The target is an aldo/keto reductase from Lachnospiraceae. The site is a stretch of its surface where strands meet neighboring helices and loops, and the starting binder is a helical minibinder of 73 residues. None of these binders has been made or assayed, so every structure, contact and effect on binding is a prediction.

Target sequence: MGMSNMTITKLEQILPLCRIRPTVLEVEMNPTFQQPKLFEYCKAHDILPIAFSPMGSPCRPERDTEEGDVVTFELPELVEIAKSHHCHPALICMKWAVQRGHVPIPFSIYENEYIGNLKTVTEDFLTDEEMEALRKADKNARLIKGKVFLWEGAKDWRDIWDRED

Starting binder sequence: GFNFPSYGKSQLAIVAYAMFYVLARRYGDDKFTPEELEELVEELTDKADSDEEAYRLFLKIVELLREFIRENQ

Predicted complex (target, then binder):
Amino acid sequence: MGMSNMTITKLEQILPLCRIRPTVLEVEMNPTFQQPKLFEYCKAHDILPIAFSPMGSPCRPERDTEEGDVVTFELPELVEIAKSHHCHPALICMKWAVQRGHVPIPFSIYENEYIGNLKTVTEDFLTDEEMEALRKADKNARLIKGKVFLWEGAKDWRDIWDRED
Amino acid sequence: GFNFPSYGKSQLAIVAYAMFYVLARRYGDDKFTPEELEELVEELTDKADSDEEAYRLFLKIVELLREFIRENQ
């Protein structure tokens, strides 16, 4: 069983009711929105995070775009790591996800062009120091806000996510 | 919950590679070598005549992975 757009609060309400435990959870995760509490919760409950927007979704719907939004490919740590490996930052985003322990899903086929060789996704070339630098660089910056799912009584899109800021 | 029907064969191949690798690392199972993983990915993508059929083959792999996770909990 897989689930989408979940928070820890929603998970804690659902899991006790399930006869068949969910094995996957589809959520936004990328170097600028890492969701470390949700990630560790999933690890502790044998749930595999499947991350959409692994590269920060520069092509996301306009309704989910706000002034001041973080641009994932501008993250200094990501840019520097990509330069040191002579590759596009998109590959670093993919490698970070895999080495960290969650599964990235690229949104479009042109993002695959940046990745290049499929086998490089499964090679551990990011060092522990690079992984730690990326871990510390988290901005907690949700980019896929889900405004299309707003309900009566919600204050803004953050209510969709139980205010996990 | 997956939105995989919108993905083409190459995207599904990337996801399949990543899922096998992450699961092997997380649960300590080294059953798949890179060559076996490549064969599974090629079988998935090359047998499909359409993105719809590729998606159906991908769902079979996801189901097998779910059984693997359950057996190693």

At the outset, the binder's N-terminal loop and first helix lie along the target's Leu48, Ile50, Val103, Ile105 and Leu118, while its third helix reaches the target's Thr23. Substitutions always refer to the binder. Each design is built on the running best and compared with it, beginning with the starting sequence.

The first design, p.Gly1Asp + p.Arg26Met + p.Glu38Asp, is neither favored nor disfavored by the calculation. The binder's Arg26 donates a hydrogen bond to the backbone of target Ile47, whereas methionine only grazes target Asp46. Binder Asp1 finds no lasting partner, and the binder's C-terminal contacts are lost, but its Asp38 gains a salt bridge to target Lys119. Gains and losses may cancel, and the starting sequence stays.

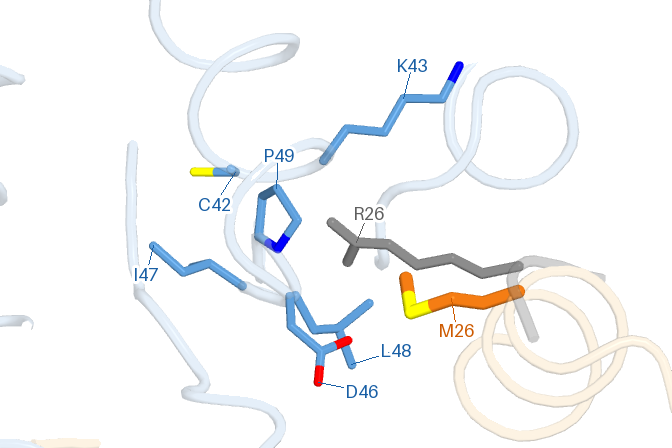
The p.Arg26Met substitution near target Asp46 and Ile47, with the old side chain in gray, the new one in orange and target residues in blue. In every panel, a dashed line is a polar contact in that particular model; a bond that most other predictions lack is treated as absent in the text.

The calculation disfavors p.Phe2Tyr + p.Tyr7Lys + p.Ile69Leu. Originally, binder Phe2 rests on target Ile50, Tyr7 on target Ile105 and Phe107, and Ile69 on target Thr23. The variant cannot be placed reliably, so its contacts are unknown. Putting a charged lysine against nonpolar side chains is a plausible cost, though the other substitutions may contribute.

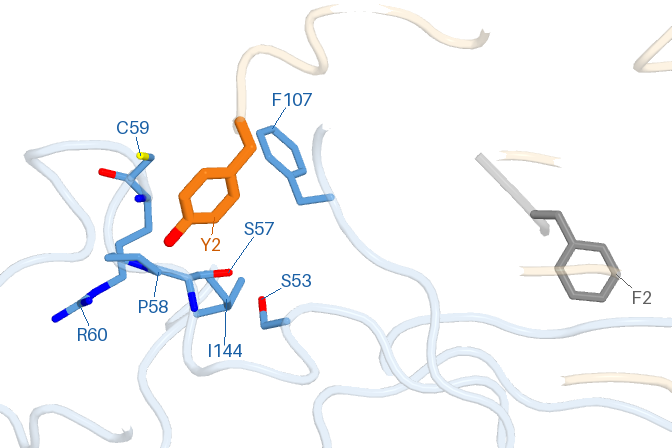
The p.Phe2Tyr substitution, overlaid on the earlier design's pose, with target Pro58, Arg60 and Phe107.

Next, p.Gln11Tyr + p.Arg25Tyr is disfavored, with no trustworthy binding geometry. It removes the binder's Gln11 hydrogen bond to the backbone of target Pro106 and its Arg25 salt bridge to target Asp124. Tyrosine lacks arginine's charge and holds its polar group on a rigid ring, so it may be a poor stand-in at either position.

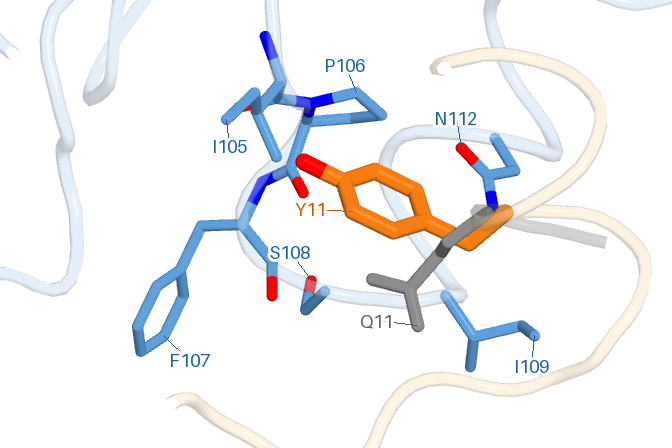
The p.Gln11Tyr substitution, superimposed on the earlier design's pose, near target Pro106 and Ser108.

The design p.Met19Gln + p.Ile69Glu is also disfavored. Binder Met19 lies against target Val103, and binder Ile69 against target Thr23. Both replacements are polar and would be more costly to shield from water, but the variant's placement is too uncertain to confirm that explanation.

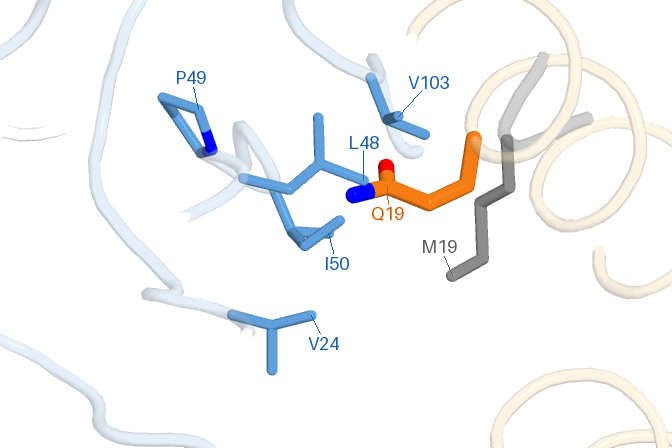
The p.Met19Gln substitution, shown on the earlier design's pose, beside target Leu48, Ile50 and Val103.

With p.Leu23Gln, the calculation shows no real preference. Glutamine touches target Leu48 as leucine does, suggesting that this position tolerates a neutral polar group. Elsewhere, the binder gains a backbone hydrogen bond from Phe2 to target Glu26 and a contact from Ala18 to target Val103, while its C-terminal contacts lapse. The substitution is not kept.

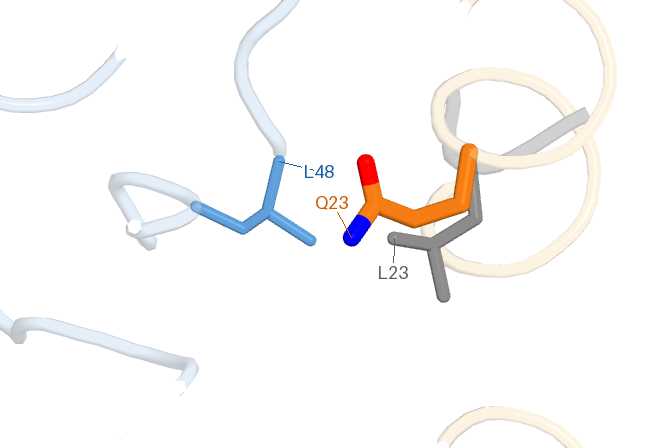
The p.Leu23Gln substitution next to target Leu48.

Combining p.Asn3Arg + p.Tyr7Lys + p.Arg25His gives a disfavored design that cannot be positioned with confidence. Binder Asn3 only brushes target Glu26, so it has little to lose. Lysine again replaces the ring on target Ile105 and Phe107, and histidine, short and mostly uncharged, is unlikely to preserve the salt bridge to target Asp124. Either change could matter.

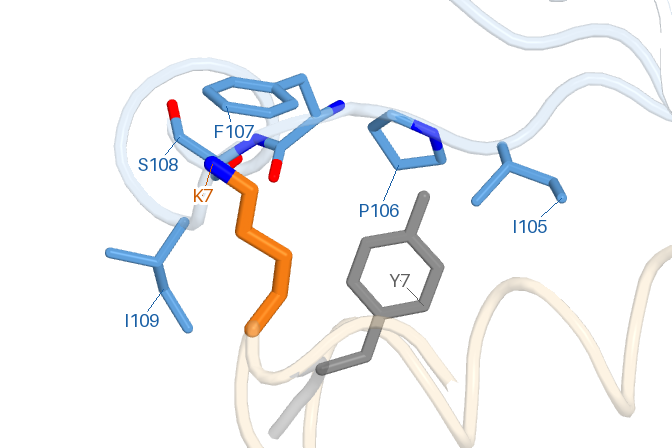
The p.Tyr7Lys substitution, laid over the earlier design's pose, near target Ile105 and Phe107.

The calculation likewise disfavors p.Ile14Met + p.Val22Ala + p.Arg66His. In the running best, Ile14 meets target Pro106 and Leu118, Val22 nestles among target Val98, Gly101 and Val103, and Arg66 leans on target Met1 and Thr23. No dependable pose emerges for the variant. Alanine might leave a gap where valine sits, although its effect is not isolated.

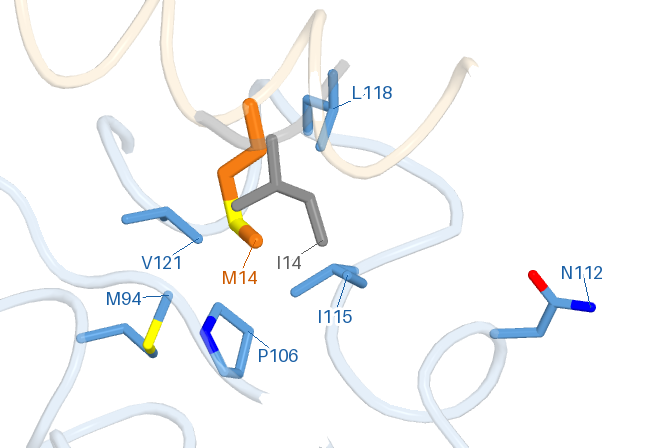
The p.Ile14Met substitution among target Pro106, Leu118 and Val121.

The single substitution p.Pro5Arg is strongly favored by the calculation. Neither proline nor arginine makes a persistent target contact here, so direct interactions do not explain the result. Elsewhere, binder Phe2 gains packing on target Ile105, Tyr27 on target Asp46, and Arg70 on target Thr23. Proline restricts the backbone, and removing it may let the N-terminal loop settle differently. This design becomes the running best.

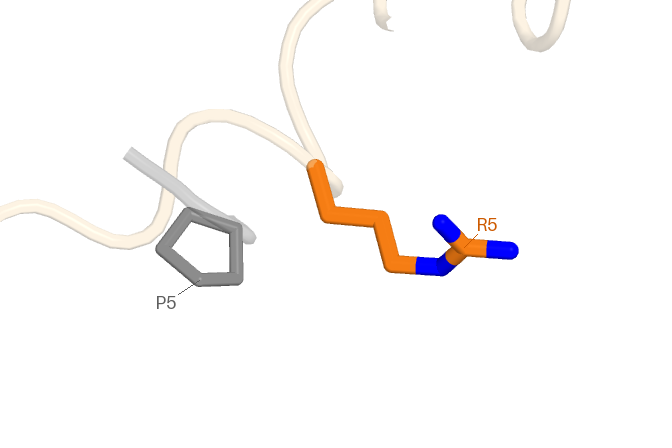
The p.Pro5Arg substitution, with no target residue near enough to be drawn.

On that background, p.Tyr27Asn is strongly disfavored. The binder's tyrosine both hydrogen-bonds to target Asp46 and lies against it, while asparagine keeps no stable contact. The neighboring bond from binder Arg26 to target Ile47 also disappears, despite some new contacts elsewhere. Asparagine can form hydrogen bonds too, so the likely deficit is the reach and surface of the ring.

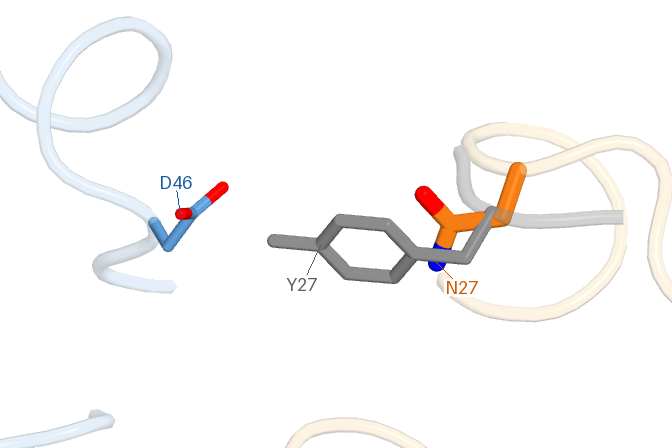
The p.Tyr27Asn substitution beside target Asp46.

The calculation strongly disfavors p.Leu23Arg + p.Arg26Glu. Binder Arg23 keeps the contact with target Leu48, and adds a salt bridge to target Asp46 and hydrogen bonds to the target backbone. Binder Glu26, however, loses arginine's bond to target Ile47 and brings negative charge toward the region around target Asp46. Binder Val22 also leaves target Val103. The charge reversal is a reasonable suspect, and an added salt bridge evidently does not guarantee better predicted binding.

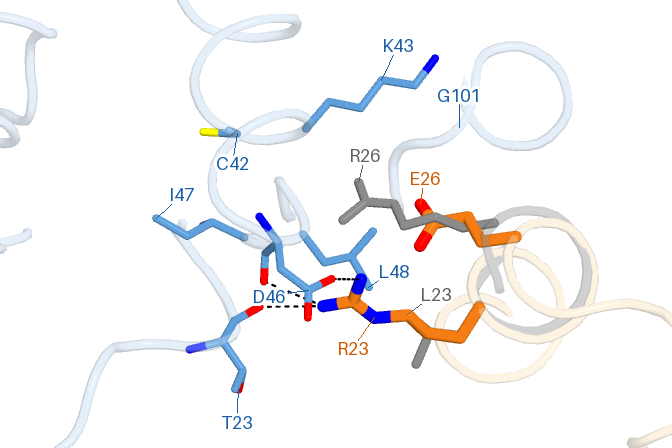
The p.Leu23Arg + p.Arg26Glu substitutions near target Thr23, Asp46, Ile47 and Leu48.

Another pair, p.Val15Ala + p.Met19Lys, is heavily disfavored and has no reliable pose. Binder Val15 normally covers target Ile105, and Met19 now spans target Leu48 and Val103. Shrinking one side chain and charging the other probably leaves this hydrophobic patch poorly matched.

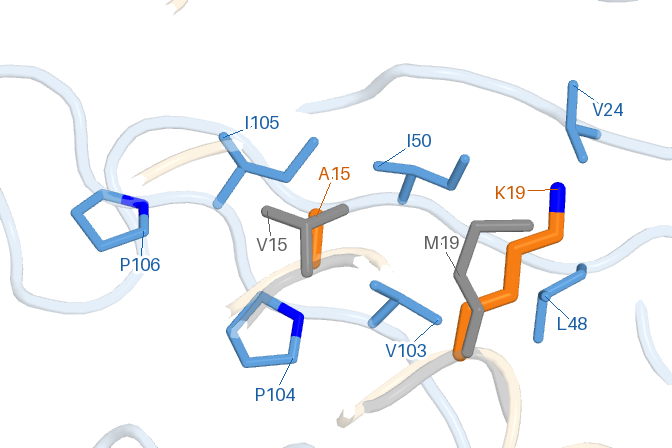
The p.Val15Ala + p.Met19Lys substitutions facing target Leu48, Val103 and Ile105.

The design p.Phe2Ile + p.Ala13Ile + p.Val22Phe is strongly disfavored too. In the running best, Phe2 spreads over target Glu26, Ile50, Phe52 and Ile105, Ala13 skims target Leu118, and Val22 sits among target Val98, Gly101 and Val103. The variant's placement is uncertain. All the new side chains are hydrophobic, which points to shape: isoleucine lacks a flat ring, and phenylalanine may be too large for valine's niche.

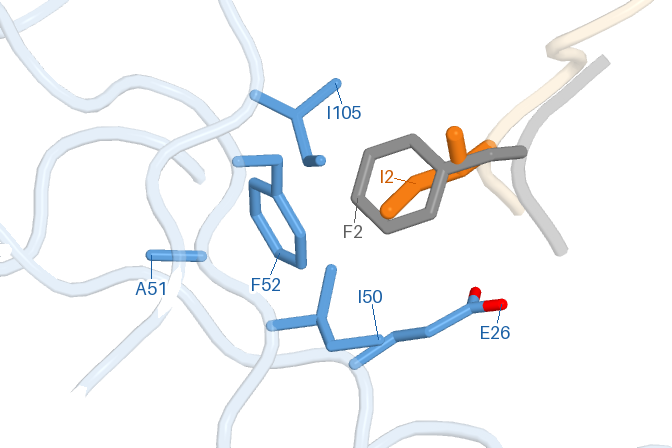
The p.Phe2Ile substitution, mapped onto the earlier design's pose, near target Glu26, Ile50, Phe52 and Ile105.

The calculation favors p.Tyr7Leu + p.Tyr21Ile. Binder Tyr7 touches target Ile105 and hydrogen-bonds to the backbone of target Pro106, whereas leucine settles on target Phe107. Binder Tyr21 lies on target Val98, Thr122 and Phe125, but isoleucine only brushes the first two. Meanwhile, binder Ile14 gains target Val121 and Arg25 regains its salt bridge to target Asp124, although binder Phe2 loses packing. The smaller side chains may let the helix seat better, but neither can be credited alone. Both enter the running best.

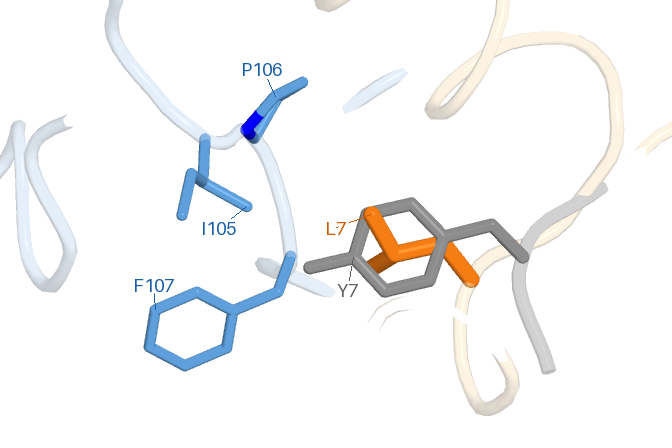
The p.Tyr7Leu substitution alongside target Ile105, Pro106 and Phe107.

Introducing p.Arg26Met + p.Arg66Ile + p.Ile69Asn is strongly disfavored. Binder Met26 gives up arginine's contact with target Lys43 and its bond to target Ile47. Binder Ile66 cannot hydrogen-bond to target Thr23 as arginine does, and Asn69 loses isoleucine's hold on target Thr23 and Asp46. Since p.Arg26Met appeared earlier in a neutral design, the cost may lie in the third helix or in weakening both regions together.

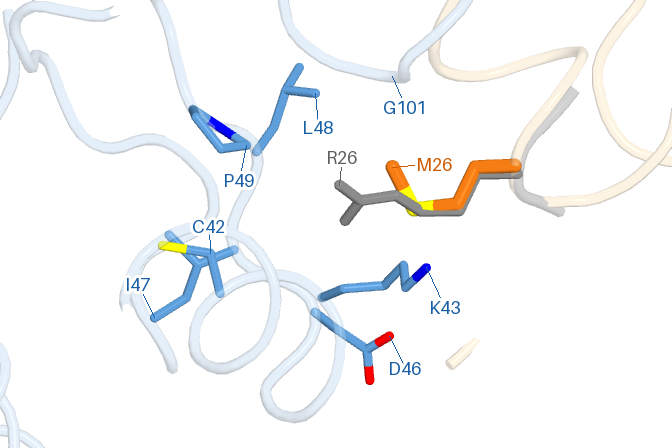
The p.Arg26Met substitution near target Lys43, Ile47 and Leu48.

For p.Val15Phe + p.Arg25Lys + p.Arg70Thr, the result is strongly disfavored. Binder Phe15 extends beyond valine's partner, target Ile105, onto target Ile50 and Val103, while binder Met19 loses target Ile50. Binder Lys25 trades the salt bridge to target Asp124 for a hydrogen bond to the backbone of target Gln99. Binder Thr70 scarcely reaches target Thr23, on which arginine rests. The ring may crowd its neighbors, or its added contacts may simply fail to repay the loss of the arginines.

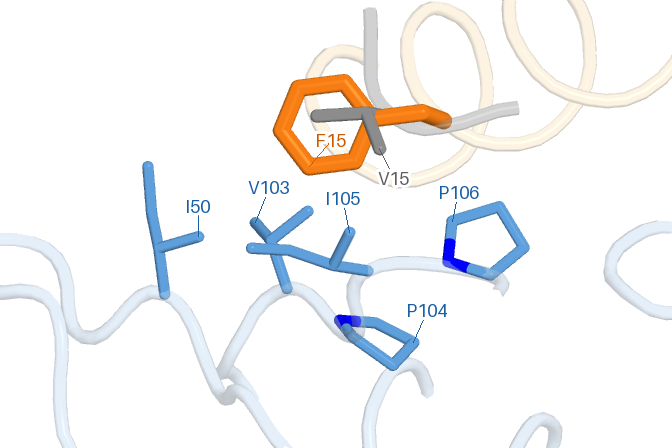
The p.Val15Phe substitution over target Ile50, Val103, Ile105 and Pro106.

The calculation is essentially indifferent to p.Val15Ile. Isoleucine retains target Ile105 and also reaches target Pro106. Binder Ala18 gains packing on target Val103 and Val121, while binder Phe2 loses target Phe107. There seems to be room for an extra methylene group but no clear reward, so valine stays.

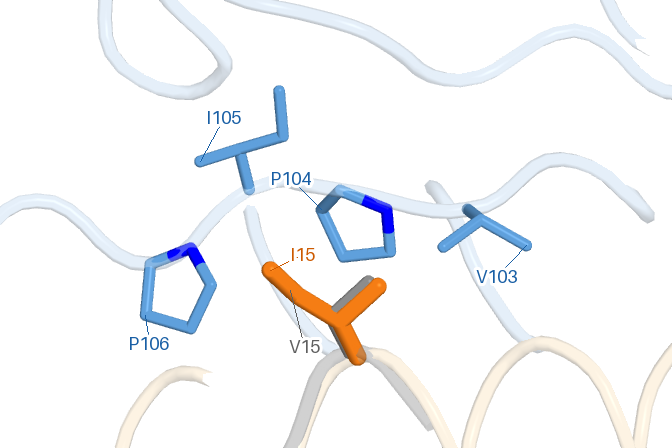
The p.Val15Ile substitution against target Ile105 and Pro106.

The combination p.Asn3His + p.Ala18Ser + p.Lys31Pro is favored by the calculation. Binder Ser18 sits against target Val103, which alanine only grazes. Binder His3 lightly touches target Glu26 and Phe52, where asparagine has no regular partner, and position 31 stays clear of the target with either residue. Binder Val22 also gains target His102, while binder Gly1 and Phe2 give up contacts. Serine may fill a small gap and proline may stiffen the binder's loop, but these modest changes do not identify a cause. All three are carried forward.

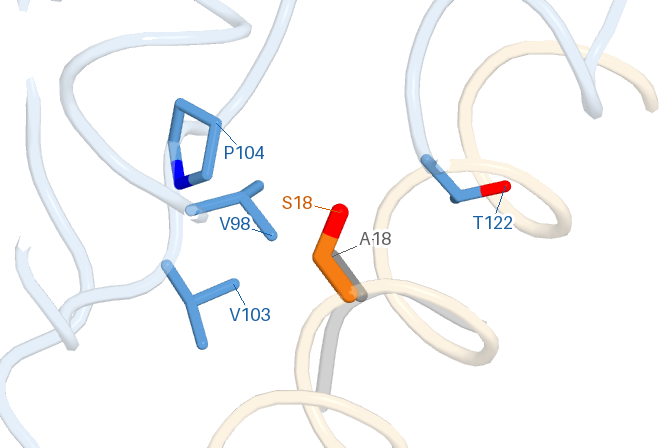
The p.Ala18Ser substitution among target Val98, Val103, Pro104 and Thr122.

The design p.Ile69Glu + p.Gln73Tyr is disfavored. Binder Glu69 keeps target Thr23 and bonds to the backbone of target Leu48, but loses isoleucine's packing on target Asp46. Binder Tyr73 still touches target Arg21 and Asp46 and adds a hydrogen bond to that arginine, yet forfeits glutamine's bonds to the backbone of target Pro22 and Asp46. Those losses, or a carboxylate close to target Asp46, could explain the result.

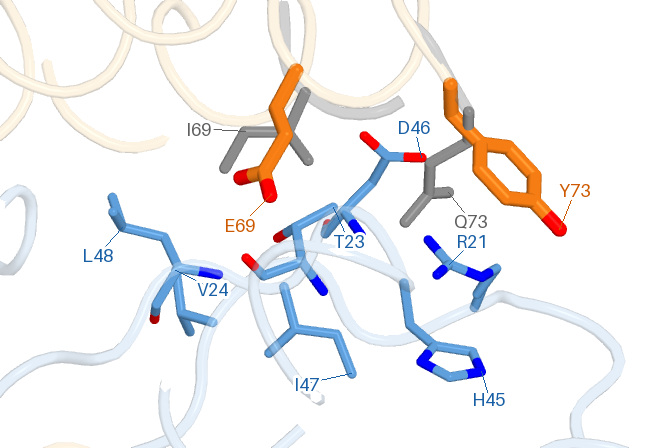
The p.Ile69Glu + p.Gln73Tyr substitutions near target Arg21, Thr23, Asp46 and Leu48.

The overall best is therefore p.Asn3His + p.Pro5Arg + p.Tyr7Leu + p.Ala18Ser + p.Tyr21Ile + p.Lys31Pro. The calculation strongly favors it over the start and models its interface with confidence.

Final binder sequence: GFHFRSLGKSQLAIVAYSMFIVLARRYGDDPFTPEELEELVEELTDKADSDEEAYRLFLKIVELLREFIRENQ

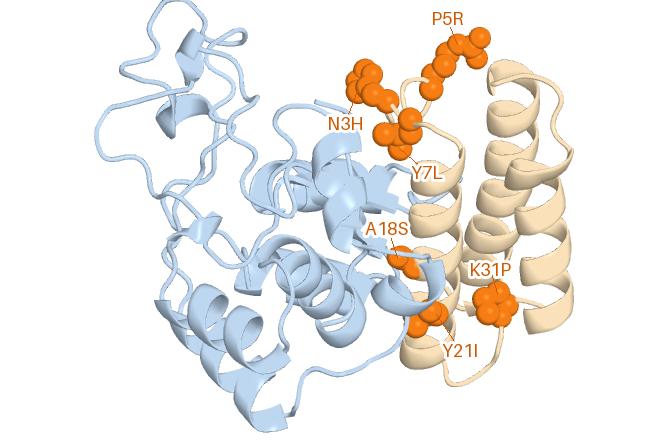
The whole final complex, with the target in pale blue, the binder in pale orange and side chains that differ from the start as orange spheres.

For this target, the predictions favor a closely fitted hydrophobic center. Binder Phe2, Phe4 and Leu7 cover the region of target Glu26, Ile50, Ile105 and Phe107, and the loop does better with arginine than proline at position 5. Along the first helix, medium-sized nonpolar side chains at 14, 15, 19, 21 and 22 face the surface around target Leu48, Val103, Ile105, Leu118 and Thr122. A small residue suits binder position 18, while 23 accepts leucine or glutamine.

Around that center, the predictions favor polar groups with the right reach: binder Gln11 for the backbone of target Pro106, Arg25 for target Asp124, Arg26 for the backbone of target Ile47, and Tyr27 for target Asp46. Binder Arg66, Ile69, Arg70 and Gln73 complete the interface around target Thr23 and Asp46. The clearest change to avoid is shortening binder Tyr27 to asparagine. With less certainty, because they occur only in combinations, the predictions also argue against lysine at binder positions 7 or 19, glutamate at 26 or 69, replacing Arg25, and large changes of size at 15 or 22.